Biochemist: The target is the sulfurtransferase-like selenium metabolism protein YedF from an unclassified Campylobacter, possibly just one domain of it.

Target sequence: MKIDYSITLLGEPCPYPAIVANEAINKLKSGEVLEIISDCPQSINGIVPDMKKLGHSCEVVQNGSVLGFYITKS

Starting minibinder: SNLVSPKELVLAALRKFKEDIENGEFDEAPDEIVALKRALRRLKKAKDSKESRELLRLHEELAEAVKNGDKEGIIFYLDKMIKVAEKV

Predicted structure:
Amino acid sequence: MKIDYSITLLGEPCPYPAIVANEAINKLKSGEVLEIISDCPQSINGIVPDMKKLGHSCEVVQNGSVLGFYITKS
Amino acid sequence: SNLVSPKELVLAALRKFKEDIENGEFDEAPDEIVALKRALRRLKKAKDSKESRELLRLHEELAEAVKNGDKEGIIFYLDKMIKVAEKV
């Protein structure tokens, strides 16, 4: 998977990762991939529904306490 | 290399906070106070100005209003902070 933009937000409390994801995805072109790295567990409940509402695909990969969100701009 | 500016993130955080409060959603308020302070410190580091310093002062007032459950005070300081942030 080619990642066009990556933002690492380890140590950032929720809802900050979702705020960043919503702002960042608007900057991407259709088909580009944004990676968001978060260790706030509630980021799933912010990012995934927000991306679905906007029509973007969002794949979540978990490695221990770290969550990777791979968002493809629709 | 800066996909989202510190100013854009501060404004987004303030507007989300205000929307949450207006909708009666208070559960995230303590976390939003912490997240907002981190964003404000980054904004000040990127652009140290009268406005960015005032935002950190206003954040203290906002935090006190949240601590006191003062919904009207929370909205007042969020509105004031949005106006100041737009000038940064």

None of these binders has been made or tested, so the structures and binding effects are all predictions.

What does Lys16Ile do in the binder's first helix?

Structural biologist: It is predicted to be harmful. Lysine lies against target Pro15 and Ile19, whereas isoleucine reaches only Ile19, so the shorter, branched side chain may cover this patch less well. The starting design remains the reference.

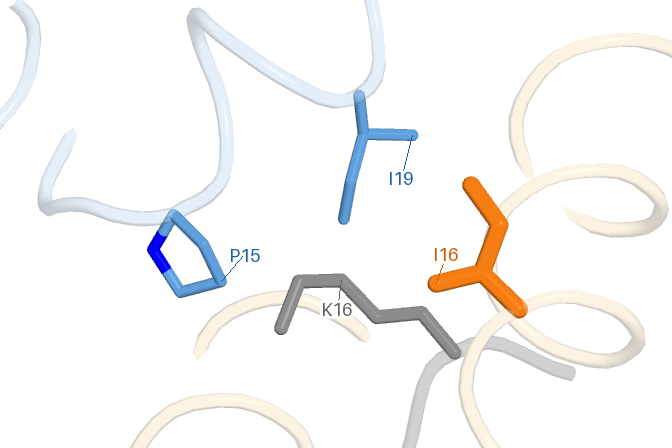
Lys16Ile beside target Pro15 and Ile19, with the old side chain gray, the new one orange and target residues blue. Throughout, dashed lines are the polar contacts of just the one model drawn; some don't hold up in repeat predictions, and the text doesn't count them.

Biochemist: How about Ala12Leu in helix 1 with Glu28Gln in helix 2?

Structural biologist: Predicted affinity decreases sharply. Leu12 adds target Ile19 to alanine's contact with target Glu23, but binder Leu9 loses its packing on target Val20 and Glu23. Position 28 only grazes the target either way. Bulk at 12 may disturb the helix's fit, though neither mutation is seen alone.

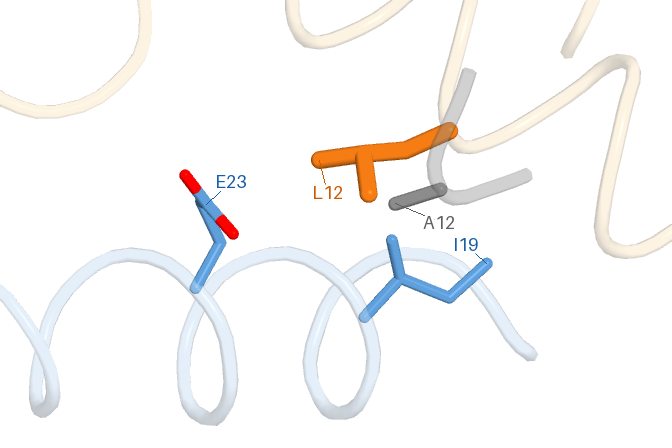
Ala12Leu with target Ile19 and Glu23.

Biochemist: And Leu3Lys with Val4Tyr, in the N-terminal loop?

Structural biologist: They are expected to hurt badly. In the reference, Leu3 rests on target Tyr5, Ala24 and Lys27, with a backbone hydrogen bond to Lys27, while Val4 sits against target Glu23 and Ala24. The mutant has no reliable docked position. Plausibly, charge and extra bulk suit this largely nonpolar spot poorly.

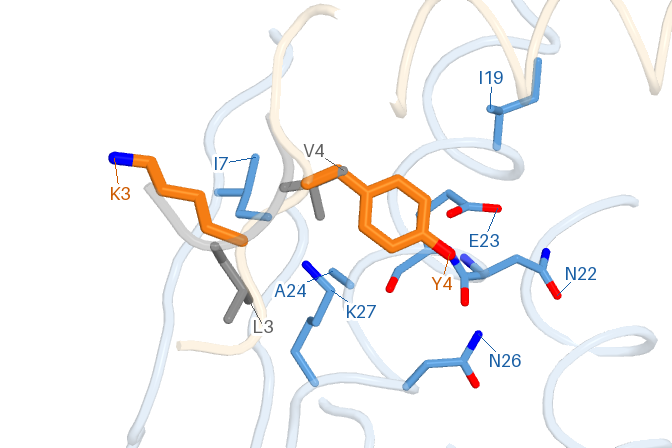
Leu3Lys and Val4Tyr laid onto the earlier design's pose, near target Glu23, Ala24 and Lys27.

Biochemist: What about the conservative pair Leu3Ile and Lys16Arg?

Structural biologist: That is predicted to be neutral, and the reference stays. Ile3 keeps target Tyr5, Ala24 and the backbone hydrogen bond but no longer packs on target Lys27. Arg16 retains target Pro15 and Ile19 and adds a salt bridge to target Asp50. Both may be tolerated, or their effects may cancel.

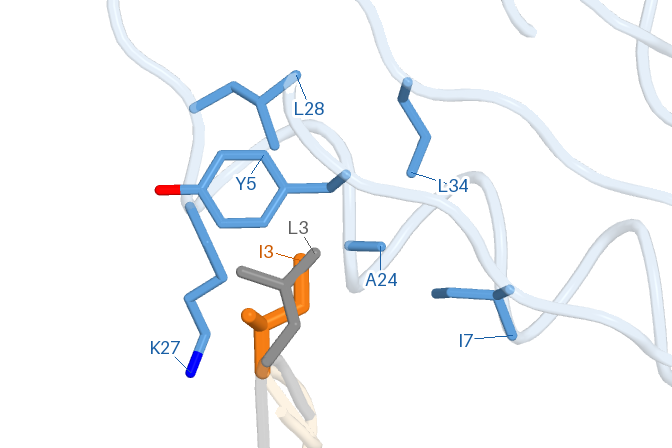
Leu3Ile among target Tyr5, Ala24 and Lys27.

Biochemist: Suppose Leu3Met, Leu9Asn, Glu32Lys and Arg38Glu come together.

Structural biologist: The calculation strongly disfavors them, and the binder's placement becomes too uncertain to read contacts. Asn9 puts a polar group where leucine covered target Val20, and Glu38 puts an acid where arginine paired with target Glu12. Either could be costly, but I cannot separate them from the other mutations.

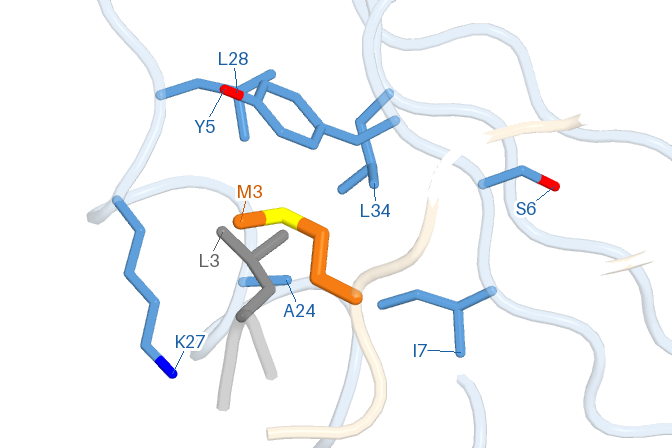
Leu3Met with target Tyr5, Ala24 and Lys27.

Biochemist: What happens along helix 2 with Asp31Glu, Ala35Leu, Arg38Tyr and Arg42Tyr?

Structural biologist: The set is predicted to be highly deleterious. Leu35 extends from target Tyr16 to target Pro15 and Ile19, and Glu31 stays peripheral. But Tyr38 keeps only target Pro13, and Tyr42 has no lasting contact. Both arginines' salt bridges to target Glu12 are gone, which added packing apparently cannot offset.

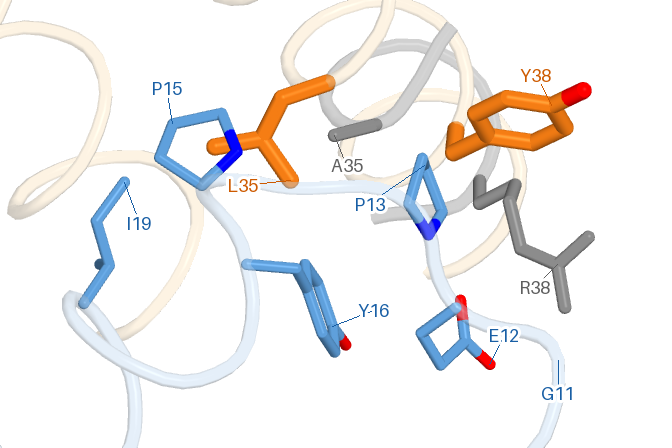
Ala35Leu and Arg38Tyr near target Glu12, Pro13, Pro15, Tyr16 and Ile19.

Biochemist: And Leu9Val, Lys16Tyr, Asp31Asn and Arg42Lys?

Structural biologist: Predicted affinity increases, and this mutant becomes the reference. Val9 keeps target Val20 and trades target Glu23 for target Tyr16. The binder's new Tyr16 packs on target Ile19, as binder Ala13 now does. Lys42 preserves the salt bridge to target Glu12 and packs on target Tyr16, where arginine made a hydrogen bond. Asn31 remains marginal. Helix 1 may fit the nonpolar surface better, but the credit belongs to the set.

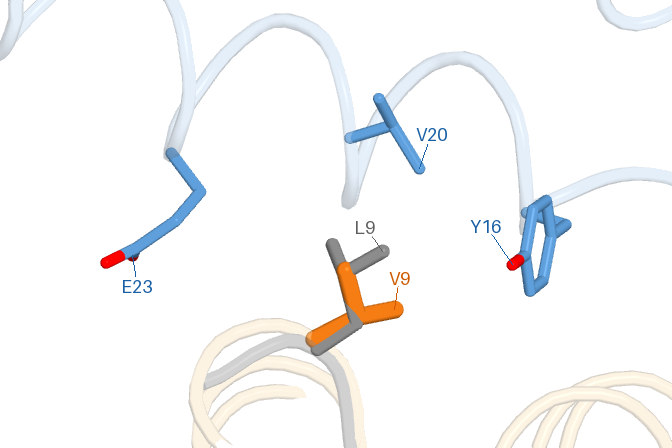
Leu9Val with target Tyr16, Val20 and Glu23.

Biochemist: What does Arg38Gly do on its own?

Structural biologist: It is predicted to be harmless, with no real gain, so we keep arginine. Glycine gives up the salt bridge to target Glu12, a hydrogen bond to the backbone of target Gly11 and packing on target Pro13. The contacts don't explain that tolerance, though binder Lys42 still pairs with Glu12 and may suffice.

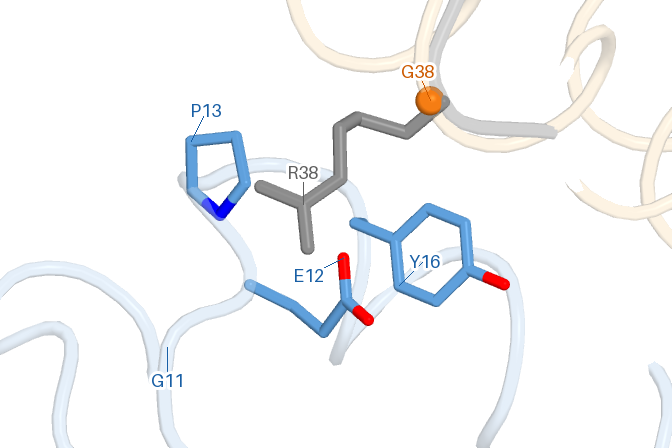
Arg38Gly with target Gly11, Glu12, Pro13 and Tyr16.

Biochemist: How do Leu3Gln and Ala13Met fare?

Structural biologist: They are expected to hurt considerably. In this reference Leu3 nestles among target Tyr5, Ile7, Ala24, Lys27 and Leu28, whereas glutamine only brushes Lys27. Met13 keeps target Ile19 and adds target Tyr16, which binder Ala35 loses. I suspect the vacated hydrophobic pocket, although methionine could contribute.

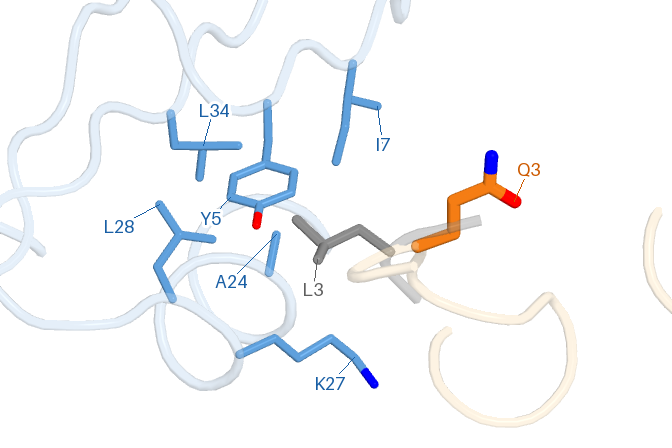
Leu3Gln with target Tyr5, Ile7, Ala24, Lys27 and Leu28.

Biochemist: What if Val9Leu, Tyr16Lys and Lys42Arg restore starting residues, alongside Glu60Pro?

Structural biologist: The calculation disfavors that. The restored residues resume their original contacts, so Leu9 leaves target Tyr16, and binder Ala13 loses target Ile19. This fits the earlier gain coming from those positions, but Pro60, though away from the interface, could destabilize helix 3.

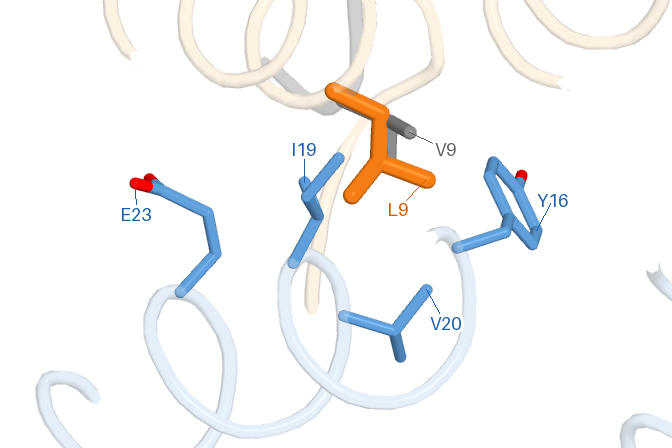
Val9Leu with target Tyr16, Ile19, Val20 and Glu23.

Biochemist: And Ala13Ser alone?

Structural biologist: Predicted affinity is essentially unchanged, and alanine stays. Serine only skims target Ile19, where alanine packed against it, suggesting that this small contact contributes little.

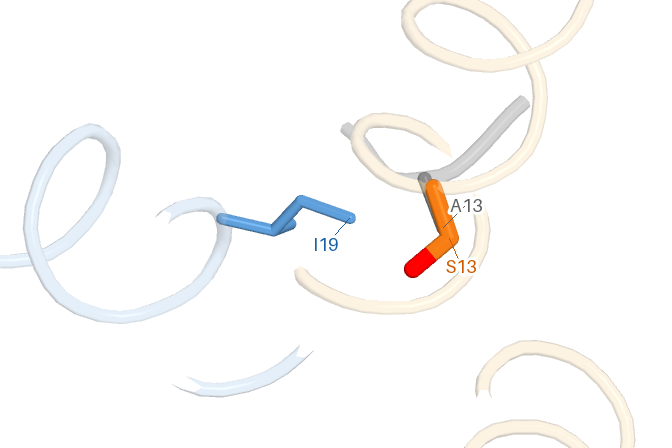
Ala13Ser beside target Ile19.

Biochemist: What about Val4Ala in the loop?

Structural biologist: It is predicted to be deleterious. Valine covers target Glu23 and Ala24, while alanine hardly reaches Glu23. As this is a lone mutation, valine's extra methyl groups appear to provide useful packing.

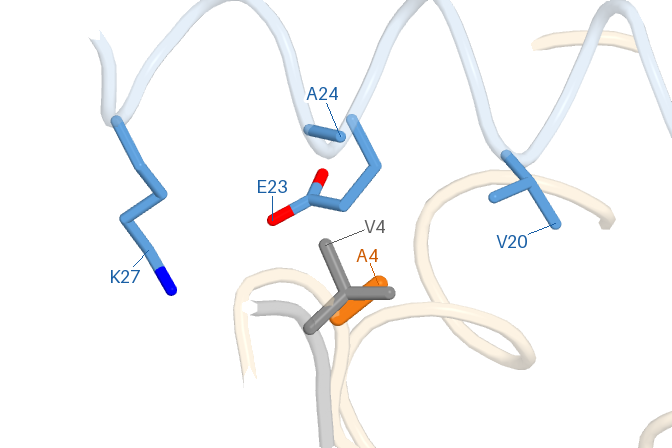
Val4Ala with target Val20, Glu23, Ala24 and Lys27.

Biochemist: Take Ser1Asn, Glu8Lys, Ala12Leu and Val34Leu together.

Structural biologist: Predicted affinity falls steeply. Glu8 formed a salt bridge with target Lys27, despite lying near the acidic target Glu23; Lys8 instead sets positive against positive. Leu12 spreads onto target Ile19 and Asn22, Leu34 loosens the contact with target Pro13, and Asn1 loses serine's faint contacts. Charge reversal and crowding at 12 are both plausible causes.

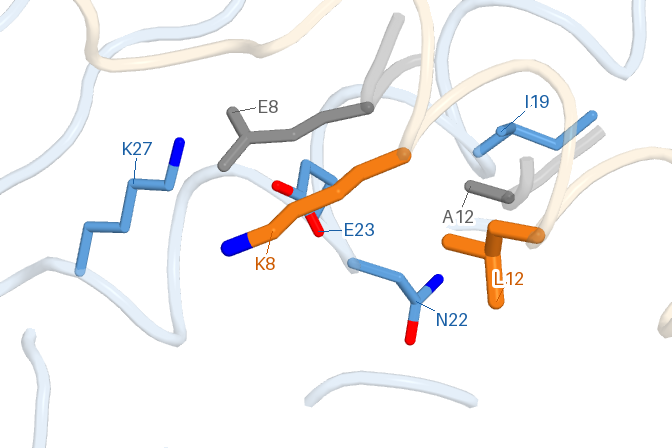
Glu8Lys and Ala12Leu with target Ile19, Asn22, Glu23 and Lys27.

Biochemist: How about Leu3Trp, Glu8Ala, Tyr16His and Arg38His?

Structural biologist: The combination is predicted to be very harmful. Trp3 reaches further, to target Leu34, but loses the backbone hydrogen bond to target Lys27, and Ala8 loses the salt bridge to that same lysine. His16 keeps target Ile19, and His38 hydrogen-bonds to target Glu12 in place of a salt bridge. The weakened hold on Lys27 may matter more than the larger ring's packing.

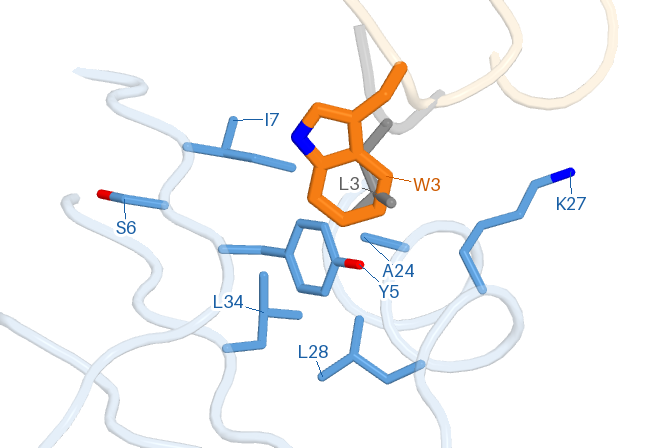
Leu3Trp among target Tyr5, Ile7, Ala24, Lys27, Leu28 and Leu34.

Biochemist: And Glu32Asp with Lys83Ala?

Structural biologist: The pair is predicted to be beneficial and is carried into the reference. Asp32 in helix 2 only grazes target Pro15, where glutamate packed, and position 83 in helix 4 has no stable target contact before or after. These contacts offer no explanation for the gain.

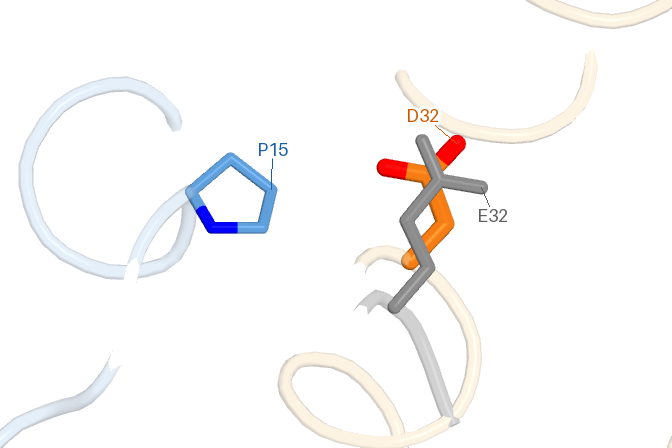
Glu32Asp beside target Pro15.

Biochemist: What do Leu3Asp and Lys42Arg do?

Structural biologist: They are strongly disfavored by the calculation. Aspartate gives up leucine's pocket and backbone hydrogen bond, and binder Val9 and Val34 lose target Val20 and Pro13, respectively. Arg42 still pairs with target Glu12, as in the starting design, so the charge at position 3 is the likelier cause.

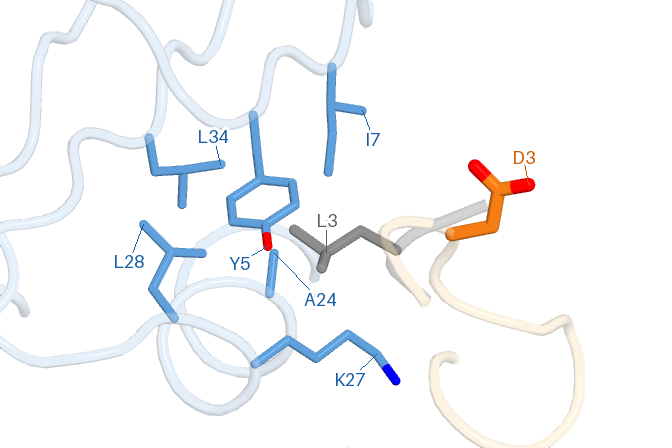
Leu3Asp with target Tyr5, Ala24, Lys27 and Leu28.

Biochemist: What about Ala12Gly by itself?

Structural biologist: It is expected to help, and becomes the reference. Alanine packed on target Glu23, while glycine only lightly touches that residue and target Ile19. Binder Glu8 also loses its close approach to Glu23. Removing the methyl may let the helix settle with less repulsion between those acids, and a need for room would fit both Leu12 mutants.

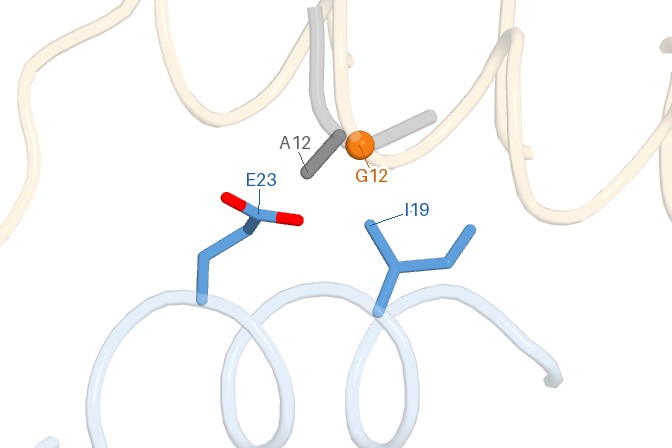
Ala12Gly with target Ile19 and Glu23.

Biochemist: And Gly12Ala, Tyr16Lys, Asp32Trp and Ala83Lys?

Structural biologist: Predicted affinity drops a long way. Binder Tyr16 now covers target Pro15, Ala18 and Ile19, but Lys16 makes no persistent contact. Trp32 packs on Pro15 and Ile19, perhaps taking the space lysine used in the starting design. Ala12 returns to target Glu23, undoing a favored mutation, and Lys83 stays off the interface. The blame cannot be divided.

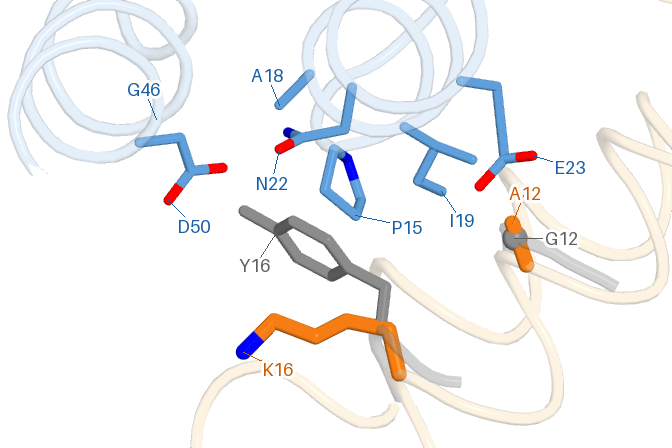
Tyr16Lys and Gly12Ala with target Pro15, Ala18, Ile19 and Glu23.

Biochemist: Which design comes out best overall?

Structural biologist: The one carrying Leu9Val, Ala12Gly, Lys16Tyr, Asp31Asn, Glu32Asp, Arg42Lys and Lys83Ala. Its predicted binding is far better than the starting design's, and its interface is confidently modelled.

Final sequence: SNLVSPKEVVLGALRYFKEDIENGEFDEAPNDIVALKRALRKLKKAKDSKESRELLRLHEELAEAVKNGDKEGIIFYLDKMIAVAEKV

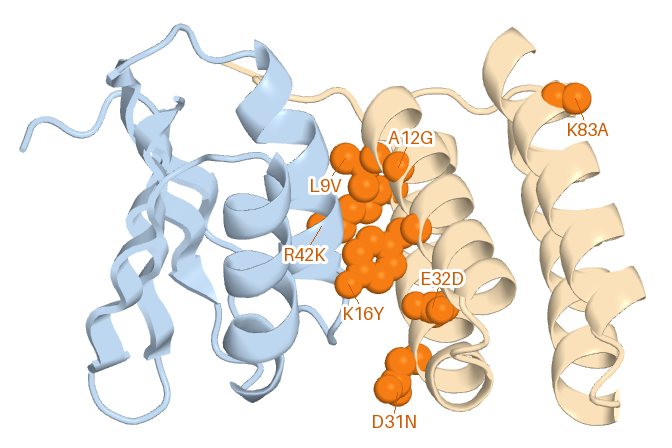
The final complex, with the target pale blue, the binder pale orange and side chains that differ from the start as orange spheres.

Biochemist: So what does this target want from a binder?

Structural biologist: The predictions favor a hydrophobic loop, with leucine or perhaps isoleucine at binder position 3 against target Tyr5 and Ala24, and valine at 4. Along helix 1 they favor glycine at 12 and, as parts of a set, Val9 on target Tyr16 and Val20 and binder Tyr16 over target Pro15, Ala18 and Ile19. Position 13 accepts alanine or serine.

Around that packing, the best design pairs binder Glu8 with target Lys27, binder Glu19 with target Lys53, and binder Arg38 and Lys42 with target Glu12. Position 19 is never varied, and Arg38 looks dispensable while Lys42 remains.

The calculations argue against alanine at 4 and isoleucine at 16. Less certainly, since these come in combinations, they disfavor polar, charged or very large residues at 3, bulk at 12, losing the acid at 8, and removing both positive charges facing target Glu12.